Mutating a nanobody against a Pseudomonas secretion protein

An arginine projects from a loop beside a set of β-strands, offering a partner both a positive charge and a long stem to pack against. It belongs to the target, a type II and III secretion system protein from Pseudomonas, and the binder is a 124-residue nanobody. All structures and effects described here come from a prediction model, and real binding may differ.

Target sequence: MRWKIALLLLASASAASVQAADLKFSSAVDFTKMEVLLKDDQGANPDLVHLSVALAPAATERARAISLEALGQPLNLSINGQHISTGTVRSELGGELRITMSRSVAKRLLPTLID

Starting nanobody: QVQLVESGGGLVQAGGSLTLSCVASGRTISTYNMGWFRQAPGKEREFVAAISGRSGSTNYADSVKGRFTISRDDAKNTVYLQMNSLKPEETAVYYCAAGEPSVFEDLDWDYDYWGQGTQVTVSS

Co-folded model of the target and the binder:
């Protein structure tokens, strides 16, 4: 794991490596409802896609626990094995989430959501 | 749709204080994540503070922690940014933003509605 690299976070030793938490969803198991907003004229960037999801109870608890443990730290978000984005977790996650991604990521992800 | 109007900007001396307000209309903001961002001339827009619609939790950029406070008054459909101990490098246009609950609160791409901005100028 590099990049990152430029800067950083902490391991058991004070290392240059970044220790990001991982939040991984499987849409078939973890999402009870999915909606995709493909275009929003009120939105600023046509290169973005928004996926709104409702999480199954077990996935909600998993997201809550991971987000609480990773507060203030980087979190890697993936769905169905596809990396979606990395950002800093600032608050506890709940059972209804909007997930923003680039259009290129969406092109790879969306077919997997409907099989 | 949600319309956001900022006010309260102006000229203030370094070390001074200023309170920004953001009044929302068109829809209640009680369930939205609300954020403040700022953009200085020639720089990219940067995150300042957010308050979660889900939990009411507040989050701040490291550069403003302990000096800035975000709050909301849902009855007035308004979000505030109290800025204390202002520094000249905090001169910028400050924007209020609103978005549905998302995984990350400090990324501008997760906010759907933006105000026109209010200028804050901190003189040295």
């Amino acid at each position: 794991m590099r990049w990152k690299i430029a800067l950083l976070l902490l391991a058991s030793a004070s290392a240059a490596s970044v220790q990001a938490a991982d939040l991984k969803f499987s849409s078939a198991v973890d999402f009870t409802k999915m909606e995709v907003l493909l275009k929003d004229d009120q939105g600023a960037n046509p290169d973005l896609v928004h996926l709104s999801v409702a999480l199954a109870p077990a996935a909600t608890e998993r997201a809550r626990a991971i987000s609480l443990e990773a507060l203030g730290q980087p979190l890697n978000l993936s769905i169905n094995g596809q990396h979606i984005s990395t950002g800093t977790v600032r608050s506890e996650l709940g059972g209804e989430l909007r997930i923003t991604m680039s259009r290129s990521v969406a092109k790879r992800l969306l077919p997997t959501l409907i099989d | 749709q949600v319309q956001l109007v900022e006010s309260g900007g102006g000229l203030v001396q370094a070390g001074g204080s200023l309170t920004l307000s953001c009044v929302a209309s068109g829809r209640t903001i009680s369930t939205y994540n609300m954020g403040w961002f700022r953009q200085a001339p020639g720089k990219e827009r940067e995150f300042v503070a957010a308050i979660s619609g889900r939990s009411g939790s507040t989050n701040y950029a490291d550069s403003v922690k302990g000096r800035f406070t975000i709050s909301r008054d849902d009855a007035k459909n308004t979000v505030y940014l109290q800025m204390n101990s202002l520094k000249p490098e905090e001169t910028a246009v400050y924007y209020c933003a609103a978005g549905e609950p998302s995984v990350f609160e400090d990324l501008d791409w997760d906010y759907d509605y933006w105000g026109q901005g209010t200028q804050v100028t901190v003189s040295s």

Numbering runs sequentially along each chain, without antibody conventions. The arginine is R90. In the starting model it meets the binder's framework residue F47, CDR2 residue N59 and CDR3 residues E105 and D106. CDR3 also lies along the target's strands, reaching L75, R98 and T100. Every mutation is in the binder, and each variant is built on and compared with the reference, the best design so far.

With D110E in CDR3, the predicted interface is better than that of the starting design. Both aspartate and glutamate hydrogen-bond to the target's T100 and make a backbone hydrogen bond to its R98. The contacts therefore do not explain the gain, though the extra methylene may let the acid sit more comfortably. This variant becomes the reference.

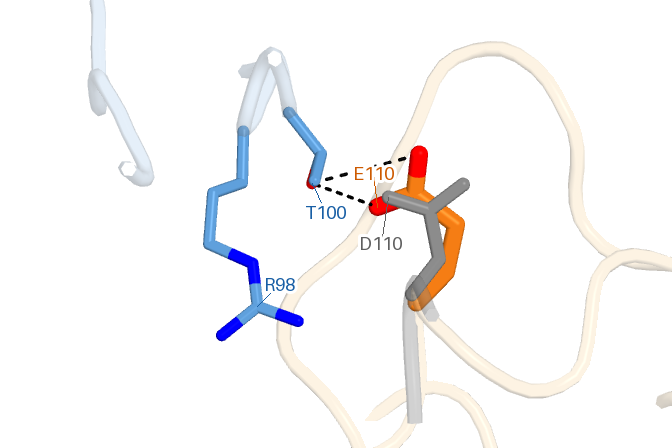
D110E beside target R98 and T100, with the old side chain gray, the new one orange and target residues blue. Throughout, dashed lines are the polar contacts of just the one model drawn; a bond that most other predictions lack is treated as absent in the text.

The model suggests that D108E leaves the interface about as strong as before. Neither acid at this CDR3 position touches the target consistently, so added length presumably has nothing to act on. The reference keeps D108.

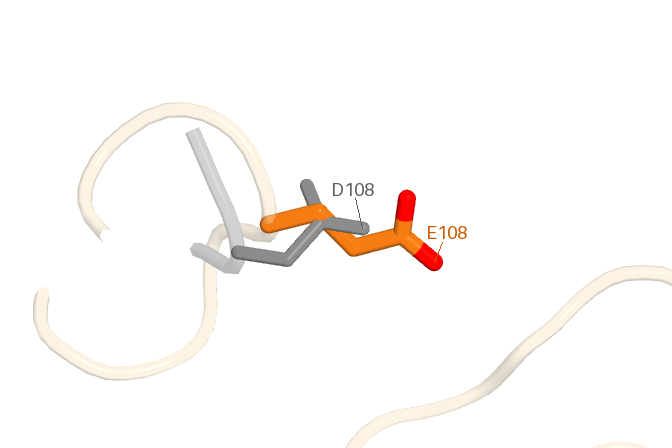
D108E, with no target residue near enough to draw.

N59D probably leaves the binder holding the target less tightly. In CDR2, asparagine packs against the target's R90, and aspartate does the same while adding a salt bridge. The contacts give no reason for the decline, a reminder that a new charge pair need not improve the whole interface. N59 stays.

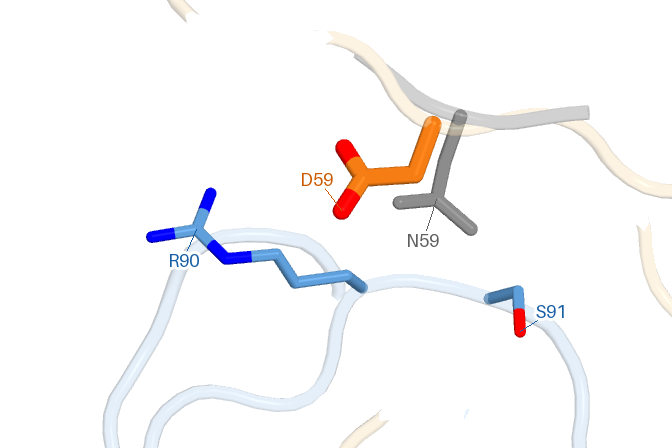
N59D with target R90 and S91.

For N59E, F104V and D106F together, predicted binding is far lower. In the reference, N59 and D106 flank the target's R90, with D106 forming a salt bridge, while F104 rests on target L75, T86, G87 and T88. The variant has no reliable placement on the target. Shrinking the ring or removing the acid could each be costly, but the effects cannot be separated, and all three mutations are dropped.

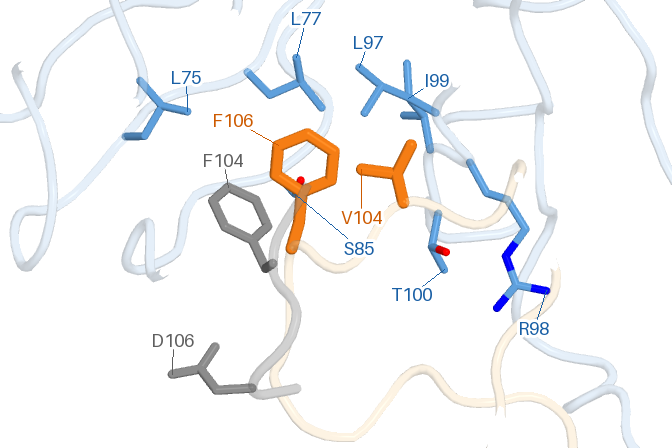
F104V and D106F laid onto the earlier pose, near target L75, L77, S85 and R98.

With Y111F in place, the binder is expected to bind worse. This CDR3 tyrosine only grazes the target's R98, yet without its hydroxyl the model finds no dependable pose. The hydroxyl may help shape the loop, although the contacts cannot show this. Y111 is retained.

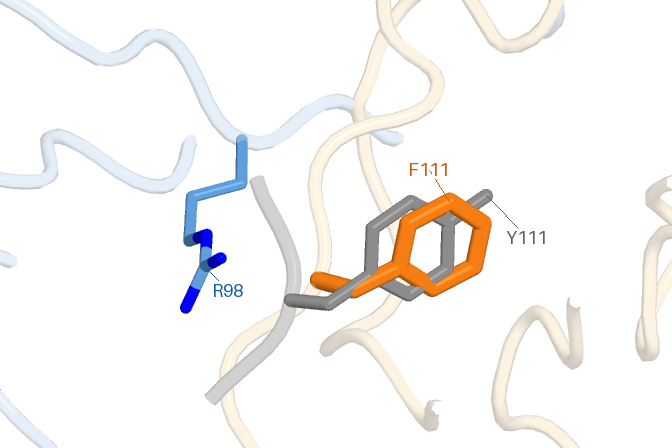
Y111F laid onto the earlier pose, beside target R98.

The predicted interface for Y113F is roughly equal to that of the reference. Neither ring at this CDR3 position makes a lasting contact with the target, and here the hydroxyl seems dispensable. The reference is unchanged.

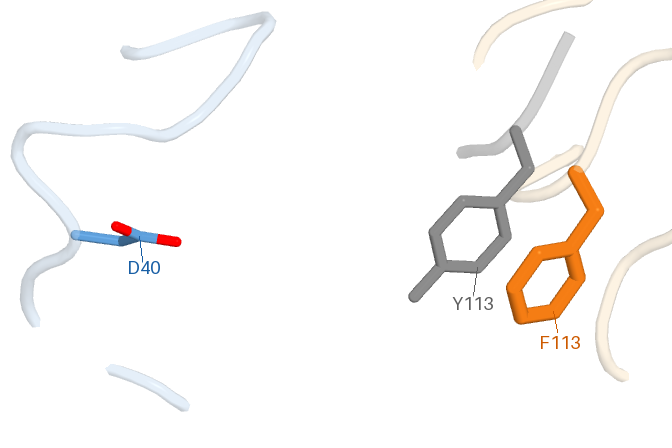
Y113F with target D40.

According to the model, F104D greatly weakens the interface. Phenylalanine covers the target's L75 and the strand from T86 to T88, where G87, lacking a side chain, leaves room for a flat ring. Aspartate yields no convincing complex, plausibly because a small charged group cannot cover that surface and is costly to bury. F104 stays.

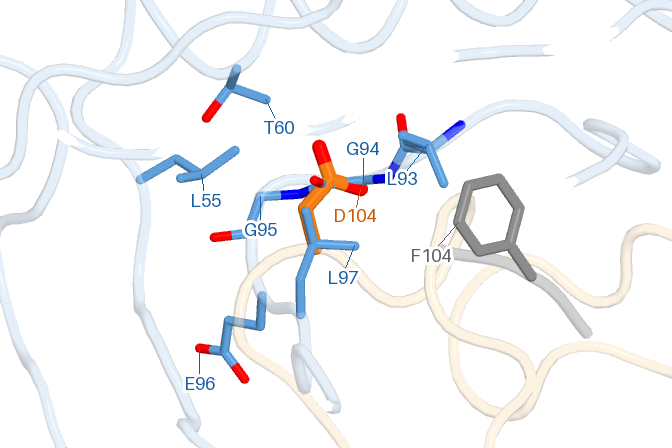
F104D laid onto the earlier pose, near target L93, G94, E96 and L97.

D112E probably loosens the binder's hold. The CDR3 aspartate forms a salt bridge with the target's R98, whereas with glutamate the pose becomes uncertain. Since the charge is the same, the likely issue is reach: the lengthening that helps at position 110 does not suit 112. It is not adopted.

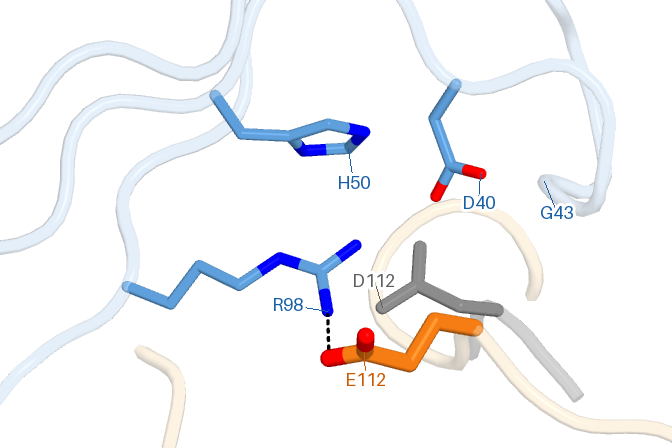
D112E with target D40, H50 and R98.

For the combination F104Q, Y111W and Y113R, computed binding falls steeply. The mutations replace the ring lying on the target's strands, enlarge the residue that brushes its R98, and put a charge at a position with no stable contact. No trustworthy pose results. Loss of F104 is a reasonable suspect, given F104D, but is not isolated here. The reference stands.

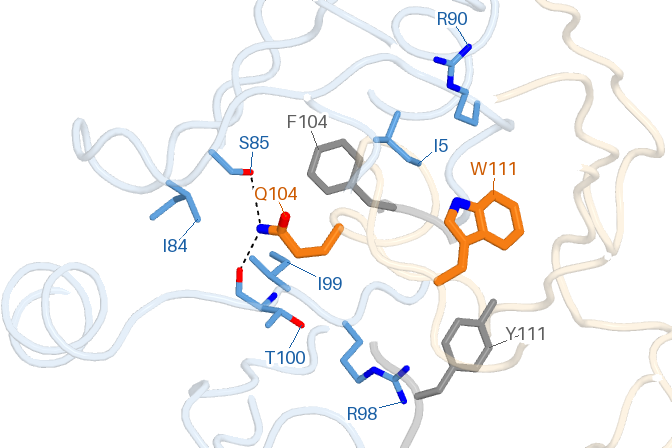
F104Q and Y111W near target S85, R90, R98 and T100.

With V103W, the binder is predicted to bind much worse. The CDR3 valine nestles against the target's L93, and the model cannot settle the tryptophan variant on the target. Both side chains are hydrophobic, so the indole may simply be the wrong size and shape. V103 is kept.

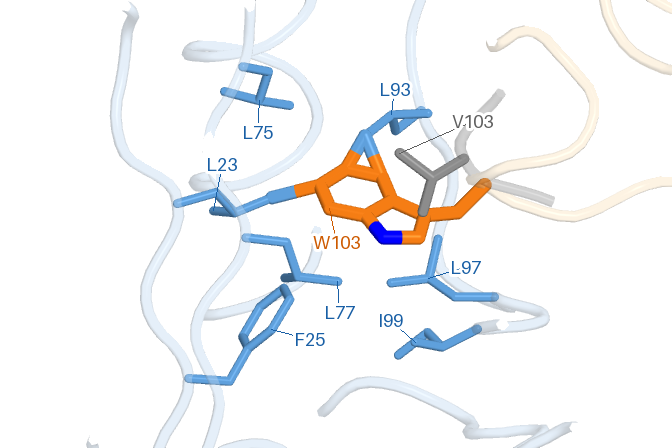
V103W among target L75, L77, L93 and L97.

The interface modelled for W109Y is better than that of the reference. Tryptophan at this CDR3 position packs against the target's L48, while tyrosine reaches both L48 and T100. The smaller ring appears to fit more neatly between these strand residues. The new reference carries D110E and W109Y.

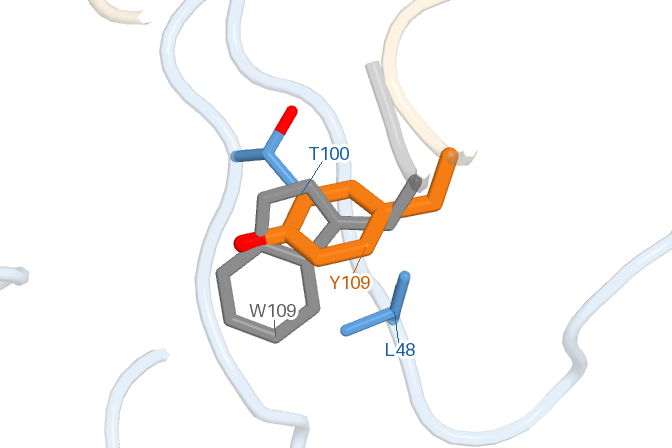
W109Y with target L48 and T100.

On this background, the model finds that N59D weakens the interface sharply. Aspartate again keeps the packing on the target's R90 and adds a salt bridge, but the binder's R54 now loses touch with target E96. That loss may contribute, though it is not clearly the cause. The mutation is set aside.

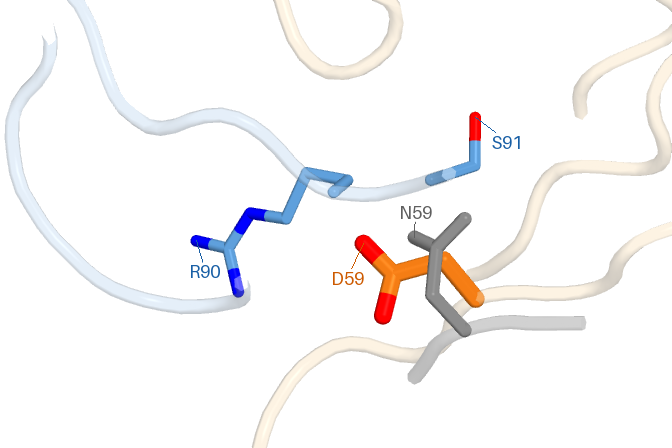
N59D on the W109Y background, with target R90 and S91.

Together, E100D, V103P and D106T probably make binding far less tight. The original CDR3 residues contact the target's R98, L93 and R90 respectively, and the variant has no well-defined pose. A shortened acid, a constrained backbone and a removed salt-bridge partner are all possible causes. None of these mutations is carried forward.

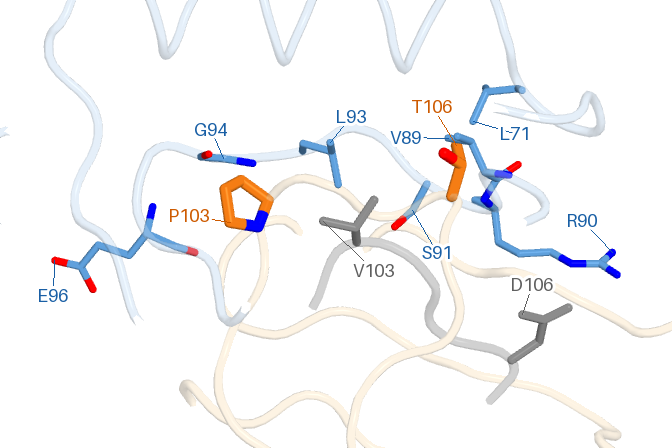
V103P and D106T laid onto the earlier pose, near target R90, S91 and L93.

For E105A, expected binding is lower. The CDR3 glutamate hydrogen-bonds to the target's S91, which alanine scarcely reaches. The binder's N59 gains a hydrogen bond to the backbone of target R90, apparently too little to compensate. E105 remains.

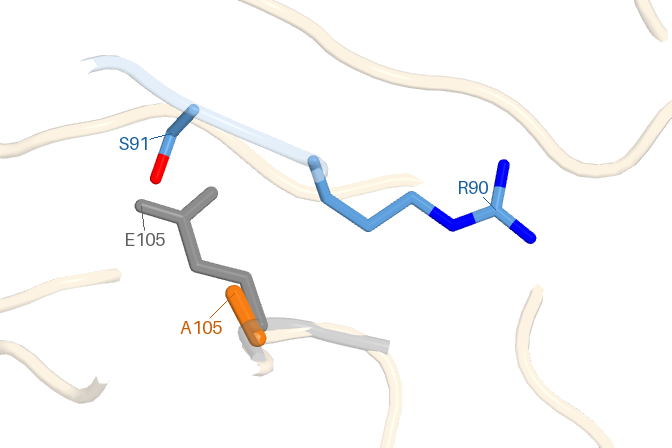
E105A with target R90 and S91.

With E105H in place, the binder plausibly binds much worse. Histidine preserves a hydrogen bond to the target's S91, although the contact between binder R54 and target E96 disappears. Taken with the alanine result, this suggests that glutamate supplies more than a hydrogen bond, perhaps a flexible negative charge near the target's R90. The reference is unchanged.

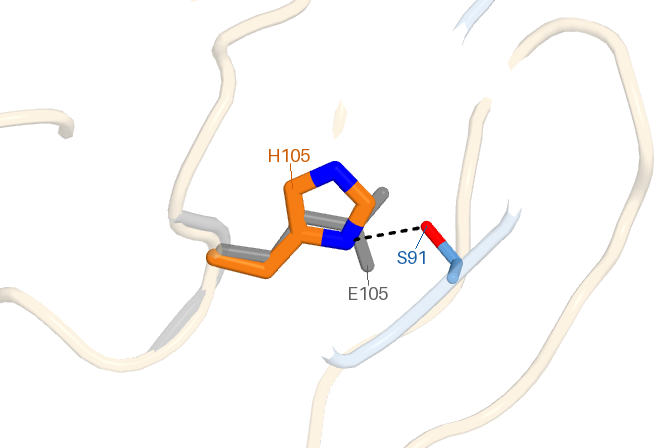
E105H with target S91.

The predicted interface for V103P alone is far worse than that of the reference. Valine's packing on the target's L93 gives way to an unreliable pose. Proline is close to valine in size but restricts the backbone and lacks an amide hydrogen. With tryptophan also disfavored, the position seems to need both modest bulk and an ordinary backbone, and valine stays.

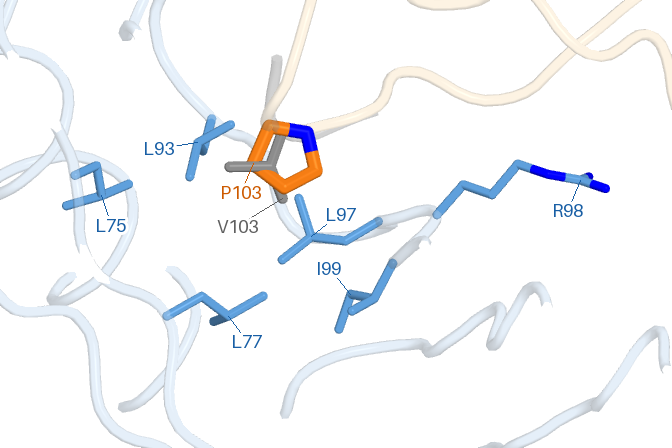
V103P among target L75, L77, L93 and L97.

The model indicates that D106Q weakens the interface. Glutamine still packs against the target's R90, but offers a neutral hydrogen bond where aspartate makes a salt bridge. Binder R54 also parts from target E96. The charge at 106 therefore seems useful, and D106 is retained.

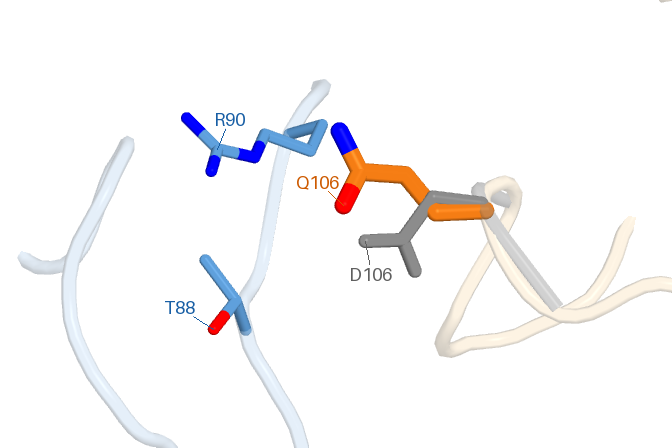
D106Q with target T88 and R90.

A50M, N59D and E100P together probably make the binder hold the target far more tightly. In CDR2, methionine reaches the target's R90, with which alanine has no steady contact, and D59 adds its salt bridge to the existing packing. In CDR3, proline lies against target R98 as glutamate did. The framework also closes on R90: F47 packs against it, Y60 makes a backbone hydrogen bond, and K65 brings a like charge nearby. Binder R54 loses its packing and salt bridge with target E96, so that pairing is evidently not essential.

N59D alone is unfavorable in both earlier settings, so context matters. Methionine may enclose the arginine in a way that makes the salt bridge worthwhile, or proline may stiffen CDR3 usefully, but no variant tests either alone. All three mutations are kept.

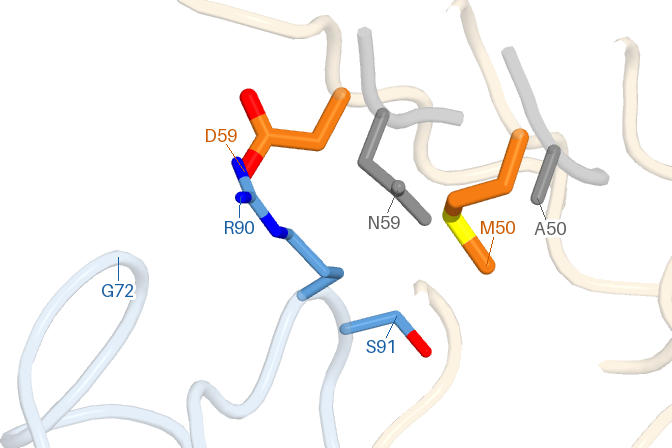
N59D and A50M with target G72, R90 and S91.

This variant is the best overall. It carries A50M, N59D, E100P, W109Y and D110E, has a confidently modelled interface, and is predicted to bind far better than the starting nanobody.

Final nanobody: QVQLVESGGGLVQAGGSLTLSCVASGRTISTYNMGWFRQAPGKEREFVAMISGRSGSTDYADSVKGRFTISRDDAKNTVYLQMNSLKPEETAVYYCAAGPPSVFEDLDYEYDYWGQGTQVTVSS

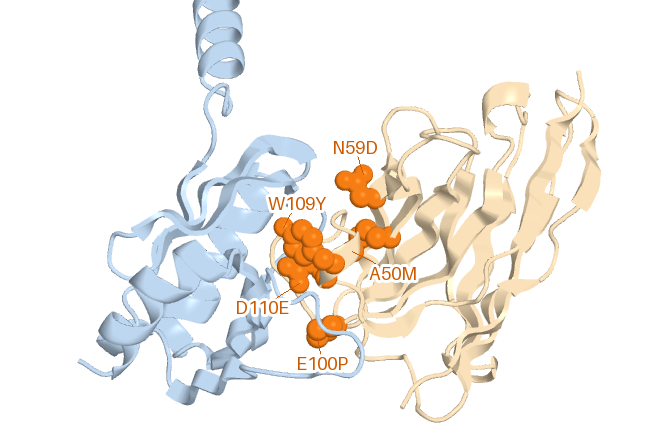
The final complex, with the target pale blue, the binder pale orange and side chains that differ from the start as orange spheres.

The predictions favor a binder that engages both target arginines and covers the strands beside them. Around R90, they favor acids at binder positions 105 and 106 and packing from F47 and M50, with D59 favored only in company with M50 and P100. At R98, they favor a backbone hydrogen bond from P101, a longer acid at 110 and a shorter one at 112, both forming salt bridges in the final model. The strands suit phenylalanine at 104, over target L75 and S85 to V89, and tyrosine at 109, against target L48 and T100.

V103 and Y111 are best preserved despite their modest contacts, while positions 108 and 113 tolerate the conservative swaps tried. The predictions disfavor a bulky ring or proline at 103, a small or polar residue at 104, neutral replacements at 105 or 106, and aspartate introduced at 59 on its own.